Engineer: How does the starting nanobody sit on its target, a Sphingomonas cell wall hydrolase?

Target: MTKRRSIVMRVLIVAAGVFGAQAATAAVPAADTPPITVAAATDPQEVECMAKAIVREAGNQPERGQVAIAQVIRTRMKSGRFAPSACGVVKQRGQFFDPDAYNPSRTTSRWTNAIRIATETLNGLGEEVAPGALFFRSARATLKQRIRIVQIADHIFYR

Starting nanobody: EVQLVESGGGLVQPGGSLRLSCVGSGRIFSYNVHGWYRQAPGQEPEFLARIDDSGSTGYADSVKGRFTISRDLAKSTVYLQMDYLKPEDTAVYYCNALYLSSYRTAWGQGTQVTVSS

This is the structural model for those sequences.
């Protein structure tokens, strides 16, 4: 993380004198807070693979459900138990689909929103909506051997 | 490369208001999505608001009704009006731009907002 630095700010106002130093007024706690990750460019193929998964799996779902799908893919990438890339996760057999064989319309708001969500998610941004989720299913189906995290519209997300 | 500069942060009392500004480079291209995020010490970054080129907006539930994103296209500026500020709104506030035609993001360096009596 080379471009971003946490701003550590401490404002301490100390009344002079040894007899009754005033307590410091409003002060921001000093902390070495890690900065937000900033990417100069995101691999377009990674964005597109994730966006295709969003459209195919959750195109008719509310935005929170679309974000949750993107976050499942990101969590898989980081888990060490799945492929380490978004395209790899989406291509894994029995998991999603072949993104090279799926060509949704690119002129729709559905596509534009999916691209935004994918780009944000791959940069570690956006609202965390399904913490730790690695799997999801239609709400009409049950995964009895997995821990349920949250239901968002028609999907249930699991760890 | 798009350059973003935030301003308008500072110290404010609980219940007060601030307006943050984010000035972009001299050209704003189609397919830009602009947003505001914040990060408090020891916490994960938090999405607050976004606005797209059509003027459509979205907000995080935690700030809906108190924060308003807007833009002035002639000034290449995005604003975050923050009303009814609370101590838990204390954070560094960052603006960003998402340039959809190239899948690029740009971030400002952040502006500190401190809500304390």
């Amino acid at each position: 993380m080379t471009k971003r630095r946490s701003i550590v700010m401490r404002v301490l106002i100390v009344a002079a004198g040894v007899f009754g130093a005033q307590a410091a007024t409003a002060a921001v706690p000093a902390a070495d807070t890690p900065p937000i990750t900033v990417a100069a460019a995101t691999d377009p193929q990674e964005v597109e693979c994730m966006a295709k998964a969003i459209v195919r799996e959750a195109g008719n779902q509310p935005e929170r459900g679309q974000v949750a799908i993107a976050q499942v893919i990101r969590t898989r990438m980081k888990s060490g138990r799945f492929a380490p890339s978004a395209c790899g996760v989406v291509k894994q057999r029995g998991q999603f689909f072949d993104p090279d064989a799926y060509n949704p319309s690119r002129t729709t708001s559905r596509w534009t929103n999916a691209i935004r969500i994918a780009t944000e998610t791959l940069n570690g941004l956006g609202e965390e909506v399904a913490p730790g989720a690695l799997f999801f299913r239609s709400a009409r189906a049950t995964l009895k051997q997995r821990i349920r995290i949250v239901q968002i519209a028609d999907h249930i997300f699991y760890r | 490369e798009v350059q973003l500069v935030e301003s308008g942060g500072g110290l404010v009392q609980p219940g007060g208001s601030l307006r943050l500004s984010c000035v972009g480079s001299g050209r704003i291209f189609s397919y830009n999505v602009h947003g505001w995020y914040r990060q408090a010490p020891g916490q994960e970054p938090e999405f607050l608001a976004r606005i797209d080129d059509s003027g459509s907006t979205g907000y995080a539930d935690s700030v809906k009704g108190r924060f308003t994103i807007s833009r002035d296209l002639a000034k290449s500026t995005v604003y975050l009006q923050m009303d009814y500020l609370k101590p838990e709104d204390t954070a560094v506030y960052y603006c960003n731009a998402l340039y959809l035609s190239s899948y690029r993001t740009a971030w400002g360096q952040g502006t500190q907002v401190t809500v304390s009596s």

Analyst: The binder's Val33, Arg50, Leu98 and Leu100 gather around the target's helical Arg116, with Arg50 also forming a salt bridge to target Glu63. In CDR3, Tyr103 lies against target Pro44, Val47 and Ile115, while framework Tyr37 and Trp107 meet target Leu125. All structures here are modelled, and every binding outcome is a prediction drawn from them, not a measurement.

Engineer: The first trial changes the binder by Arg50→Ser, Leu100→Phe and Arg104→Pro. Arg50 and Leu100 touch target Arg116, and Arg104 touches target Ala41. Is this a weaker or stronger partner?

Analyst: Much weaker, the prediction says, with no reliable pose. Losing the salt bridge may contribute, but the changes cannot be separated. The start remains the parent, the design we build on.

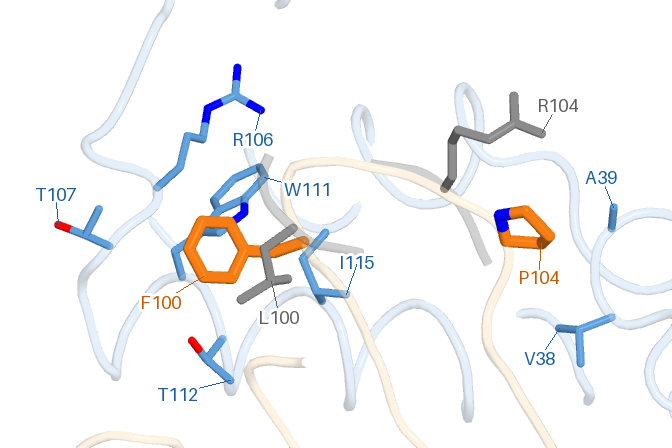
Leu100→Phe and Arg104→Pro, old side chains gray and new ones orange, with target residues including Ala39, Thr112 and Ile115 in blue. Only one of the repeated predictions is pictured each time, with dashes for its possible hydrogen bonds; the description keeps to bonds found in a majority of the models.

Engineer: Val33 touches target Arg116, Ser102 has no steady contact, and Thr105 only grazes the target, including Thr119 and Asn123. Do Val33→Ile, Ser102→Glu and Thr105→Ile impair binding?

Analyst: No, predicted binding improves, making this the parent. Ile33 keeps that contact, Glu102 stays free, and Ile105 packs against target Thr119, Glu120 and Asn123. The pose shifts: Leu100 gains target Thr112 and Phe47 loses target Gly126. The larger, nonpolar Ile105 plausibly covers the helix better, though its effect is not isolated.

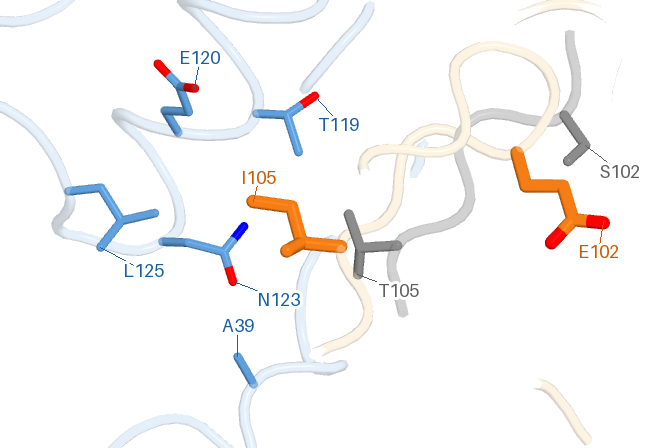
Thr105→Ile and Ser102→Glu, with target Thr119, Glu120 and Asn123.

Engineer: Leu100 now touches target Thr112 and Ile115, Tyr103 hydrogen-bonds to target Glu48, and Ile105 covers the helix. What are Leu100→Gln, Tyr103→Val and Ile105→Tyr likely to do?

Analyst: Greatly diminish predicted binding. No dependable pose emerges, perhaps because three packing side chains change shape together.

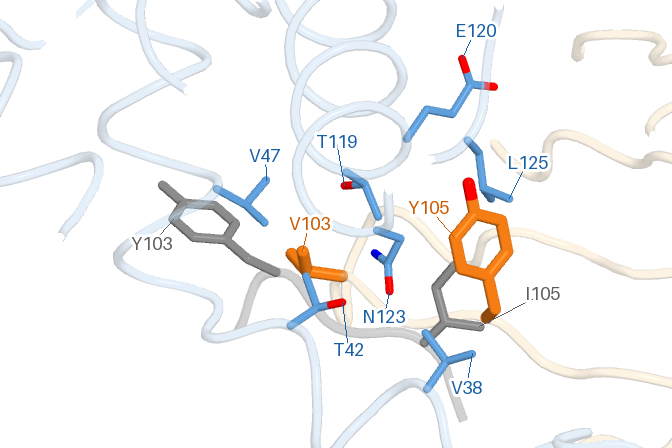
Tyr103→Val and Ile105→Tyr, with target Val47, Thr119 and Asn123.

Engineer: Tyr31 in CDR1 has no steady target contact. True or false: the Tyr31→Ala variant binds less tightly than the parent.

Analyst: True, it is predicted to bind less tightly. The pose shifts, but Ala31 makes no lasting contact either, so the contacts do not explain the loss.

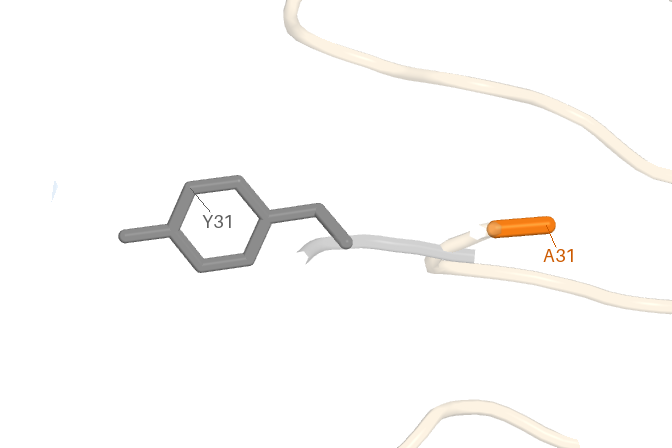
Tyr31→Ala, with the old binder laid onto the new pose and no target residue close enough to draw.

Engineer: Leu100→Phe and Ile105→Trp enlarge the residues against target Thr112 and Thr119, respectively. Weaker or stronger?

Analyst: Far weaker, it appears from the modelling, and without a trustworthy pose. The rings may be too bulky to lie along this helix.

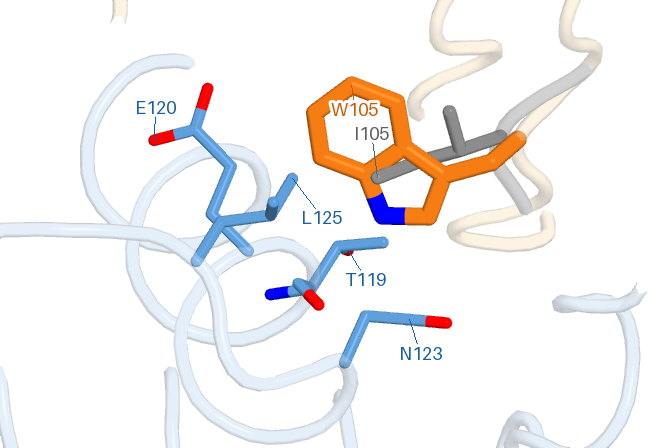
Ile105→Trp laid onto the earlier design's pose, with target Thr119, Glu120, Asn123 and Leu125.

Engineer: Leu100 meets target Thr112 and Ile115, and Tyr103 meets target Pro44, Val47, Glu48 and Ile115. Do Leu100→Lys and Tyr103→Gly impair binding?

Analyst: No, predicted binding is about the same, and the parent stays. Lys100 packs against target Ile115, while Gly103 only brushes the surface. The pose shifts, so a more flexible loop or the lysine might offset the missing ring; the contacts alone do not account for it.

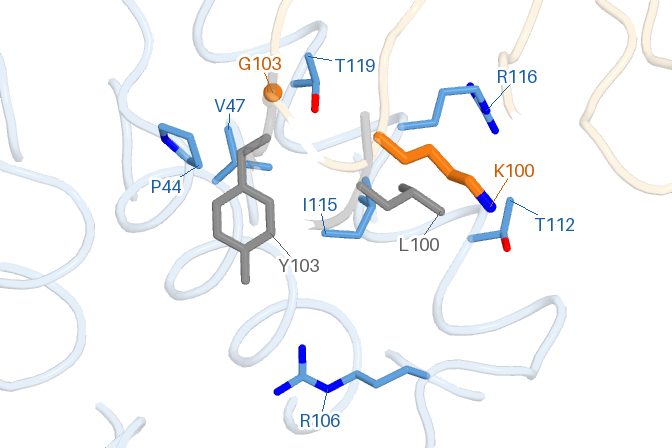
Tyr103→Gly and Leu100→Lys, with target Pro44, Val47, Thr112 and Ile115.

Engineer: Leu98 rests on target Arg116 and Thr119. What is Leu98→Arg likely to do?

Analyst: Sharply diminish binding, by prediction, leaving no credible pose. This single change probably spoils a close nonpolar fit while putting a positive charge beside the target's arginine.

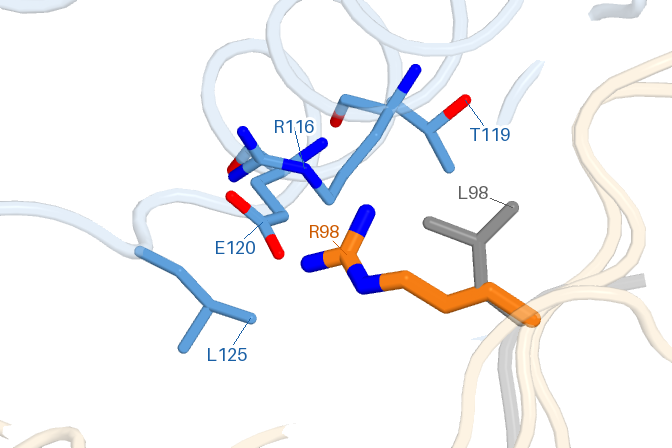
Leu98→Arg laid onto the earlier design's pose, with target Arg116, Thr119 and Glu120.

Engineer: Leu98→Asn replaces that same leucine, and Tyr103→Phe removes the hydroxyl from the residue bonded to target Glu48. True or false: this pair binds less tightly.

Analyst: True, far less tightly in the prediction, with no settled pose. Lost nonpolar packing, a lost hydrogen bond or both could be responsible.

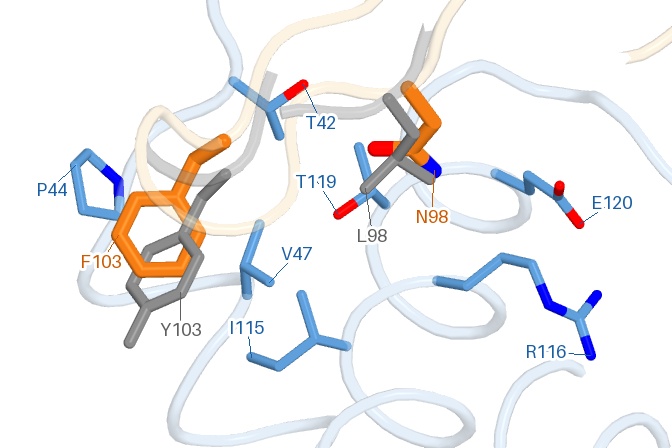
Tyr103→Phe and Leu98→Asn, with target Pro44, Val47, Arg116 and Thr119.

Engineer: In this parent, Arg50 lies against target Arg116 despite their like charges, and Glu102 has no steady contact. Do Arg50→Met and Glu102→Ile make a weaker or stronger partner?

Analyst: A much weaker one, as computed, with no reliable placement. Removing the apparent repulsion is not enough to help this pair, and either change could cause the loss.

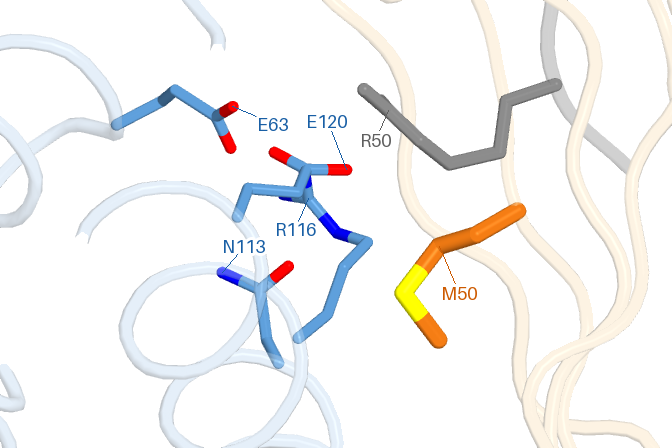
Arg50→Met, with target Glu63, Asn113, Arg116 and Glu120.

Engineer: Neither Asp53 in CDR2 nor Tyr99 in CDR3 steadily touches the target. Do Asp53→Ser and Tyr99→Ser impair binding?

Analyst: No, predicted binding improves greatly, and this becomes the parent. Neither serine holds a contact, but the pose shifts, bringing Leu98 against target Glu120 and Leu100 against target Arg116. Smaller side chains may let the loops settle better, though neither change can take sole credit.

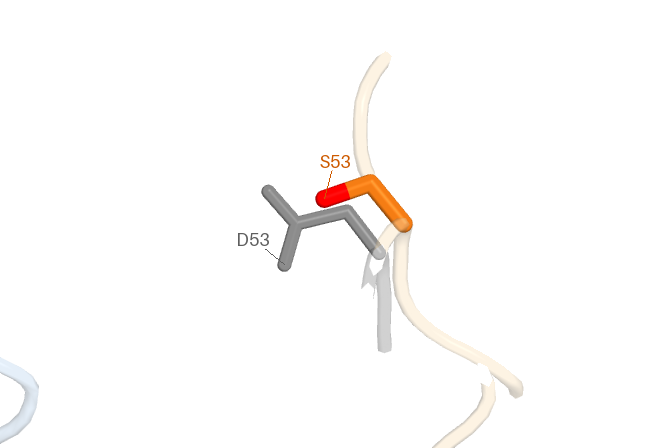
Asp53→Ser, with no target residue close enough to draw.

Engineer: Tyr31 still has no steady contact. What is Tyr31→Ala likely to do on this parent?

Analyst: Enhance binding, the prediction says, so it is carried forward. Ala31 stays clear of the target, the pose shifts, and Leu100 loses target Arg116, none of which explains the gain. Since the same change was unfavorable earlier, its effect seems to depend on the surrounding loops.

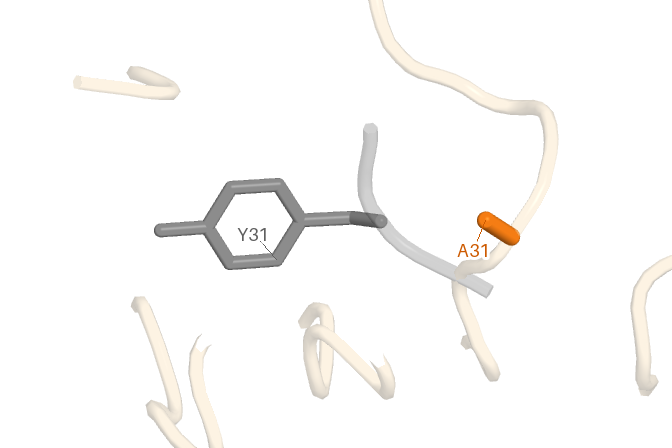
Tyr31→Ala, with the old binder overlaid on the new pose and no target residue near enough to show.

Engineer: Tyr103 sits on target Pro44, Val47, Glu48 and Ile115, and Ile105 on target Thr119, Glu120 and Asn123. True or false: Tyr103→Lys with Ile105→Thr binds less tightly.

Analyst: True, predicted binding is far weaker. In a different pose, Lys103 touches target Pro44, Val47 and Thr119, and backbone hydrogen bonds join Lys103 to target Thr42 and Thr105 to target Ala39. These apparently cannot replace the original side-chain contacts.

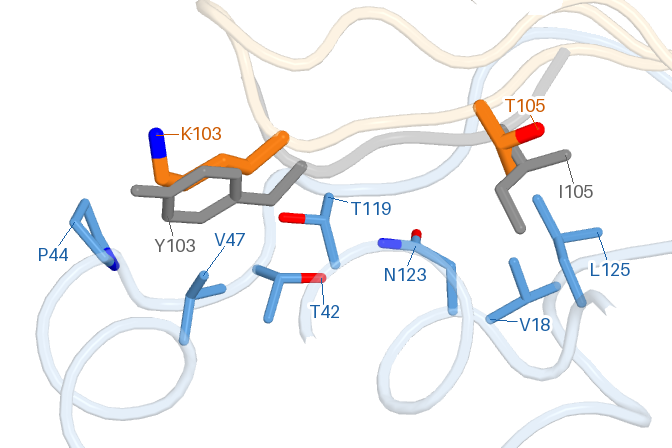
Tyr103→Lys and Ile105→Thr, with the old binder laid onto the new pose beside target Thr42, Pro44, Val47 and Thr119.

Engineer: Tyr103→Val alone removes that ring and its hydrogen bond to target Glu48. Weaker or stronger?

Analyst: Much weaker, as modelled. Val103 packs only against target Val47 and Thr119, and the shifted pose costs Leu98 its contact with target Glu120. Valine is nonpolar but probably too short to span the patch.

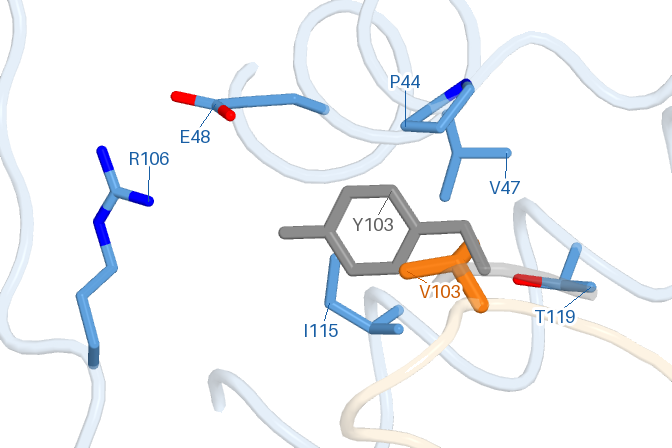
Tyr103→Val, with target Pro44, Val47, Glu48 and Ile115.

Engineer: Does Tyr103→Asn, replacing the ring on that patch with a small amide, impair binding?

Analyst: Yes, predicted binding is badly impaired. Asn103 still reaches target Pro44, Val47 and Ile115 but misses Glu48, and Leu98 again loses target Glu120 as the pose shifts. Tyrosine's broad ring and hydrogen bond likely matter, although glycine was tolerated alongside Lys100 in an earlier parent.

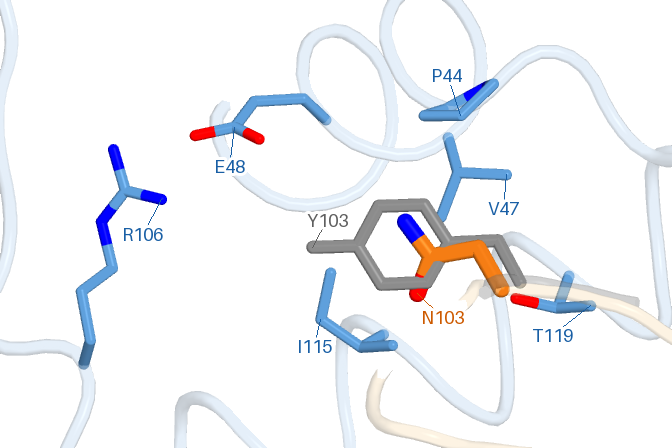
Tyr103→Asn, with target Pro44, Val47, Glu48 and Ile115.

Engineer: Ile33 and Arg50 touch target Arg116, Arg50 bridges to target Glu63 in this parent, and Leu100 meets target Thr112 and Ile115. What are Ile33→His, Arg50→Thr and Leu100→Ile likely to do?

Analyst: Severely diminish expected binding. No convincing pose forms, possibly because the salt bridge goes while the packing around it is reshaped.

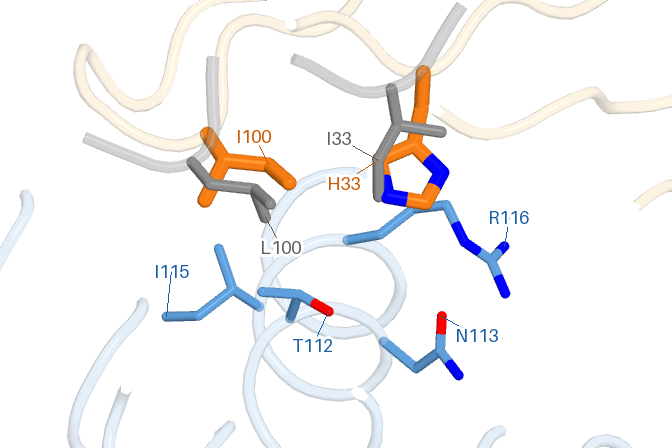
Leu100→Ile and Ile33→His, with target Thr112, Ile115 and Arg116.

Engineer: Arg50→Gln and Leu100→Ile alter that same bridge and helix contact while keeping Ile33. True or false: this binds less tightly.

Analyst: True, much less tightly by prediction, and again the pose is uncertain. Neutral glutamine cannot form a salt bridge, and isoleucine branches nearer the backbone than leucine; either might matter.

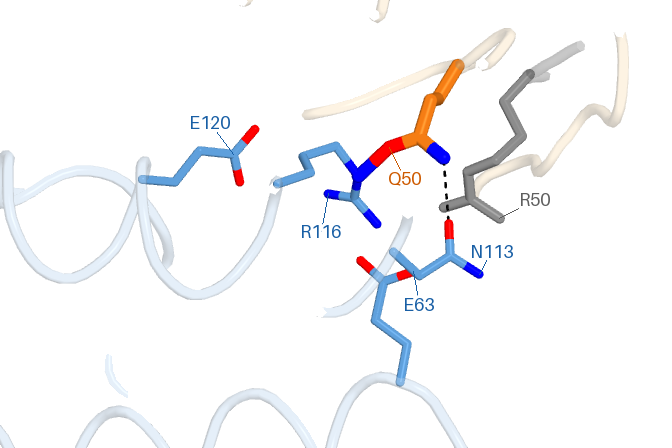
Arg50→Gln, with target Glu63, Asn113, Arg116 and Glu120.

Engineer: His34 in CDR1 and Ser99 lack steady target contacts. Do His34→Asn and Ser99→His give a weaker or stronger partner?

Analyst: Weaker, the prediction suggests. Neither new residue engages the target, but the pose shifts and Leu100 loses target Ile115, hinting at an indirect effect on loop shape.

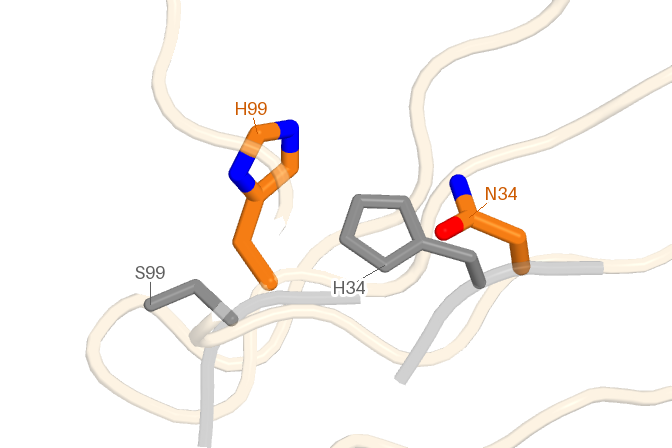
His34→Asn and Ser99→His, with no target residue close enough to draw.

Engineer: Leu98, Leu100 and Ile105 line the target's helix from Thr112 to Asn123. Do Leu98→Ile, Leu100→Ser and Ile105→Asn impair binding?

Analyst: Yes, computed binding falls steeply, with no dependable pose. Making two of these residues polar and reshaping the third probably breaks up the nonpolar strip.

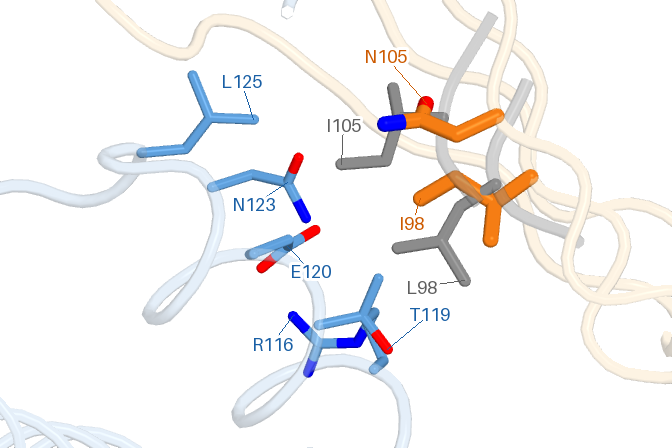
Leu98→Ile and Ile105→Asn laid onto the earlier design's pose, with target Arg116, Thr119, Glu120 and Asn123.

Engineer: Which design comes out best overall?

Analyst: The one carrying Tyr31→Ala, Val33→Ile, Asp53→Ser, Tyr99→Ser, Ser102→Glu and Thr105→Ile. It is predicted to bind far better than the start, with a confidently modelled interface.

Its sequence: EVQLVESGGGLVQPGGSLRLSCVGSGRIFSANIHGWYRQAPGQEPEFLARIDSSGSTGYADSVKGRFTISRDLAKSTVYLQMDYLKPEDTAVYYCNALSLSEYRIAWGQGTQVTVSS

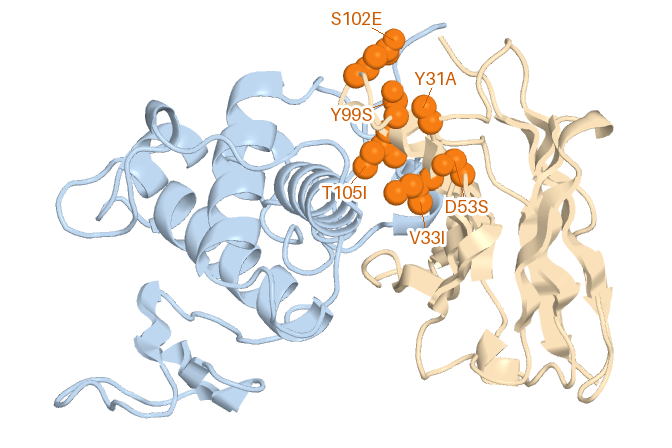
The whole final complex, target pale blue and binder pale orange, with side chains that differ from the start as orange spheres.

Engineer: What does this target want from a binder?

Analyst: The predictions favor medium-sized nonpolar side chains along the target's helix from Thr112 to Asn123, supplied by binder Ile33, Leu98, Leu100 and Ile105. They favor tyrosine at binder position 103, covering target Pro44, Val47 and Ile115 and bonding to Glu48. Keeping Arg50 opposite target Glu63 also looks useful, though it is never changed alone. Framework Tyr37, Pro45, Tyr94 and Trp107 add packing around target Ile36 and Leu125, but go untested.

The predictions disfavor arginine at binder position 98 and valine or asparagine at 103. With less certainty, since the changes come in groups, they disfavor aromatic bulk at 100 or 105 and small polar residues at 105. Away from the contacts, they favor serines at 53 and 99 together, and alanine at 31 only once those serines are present.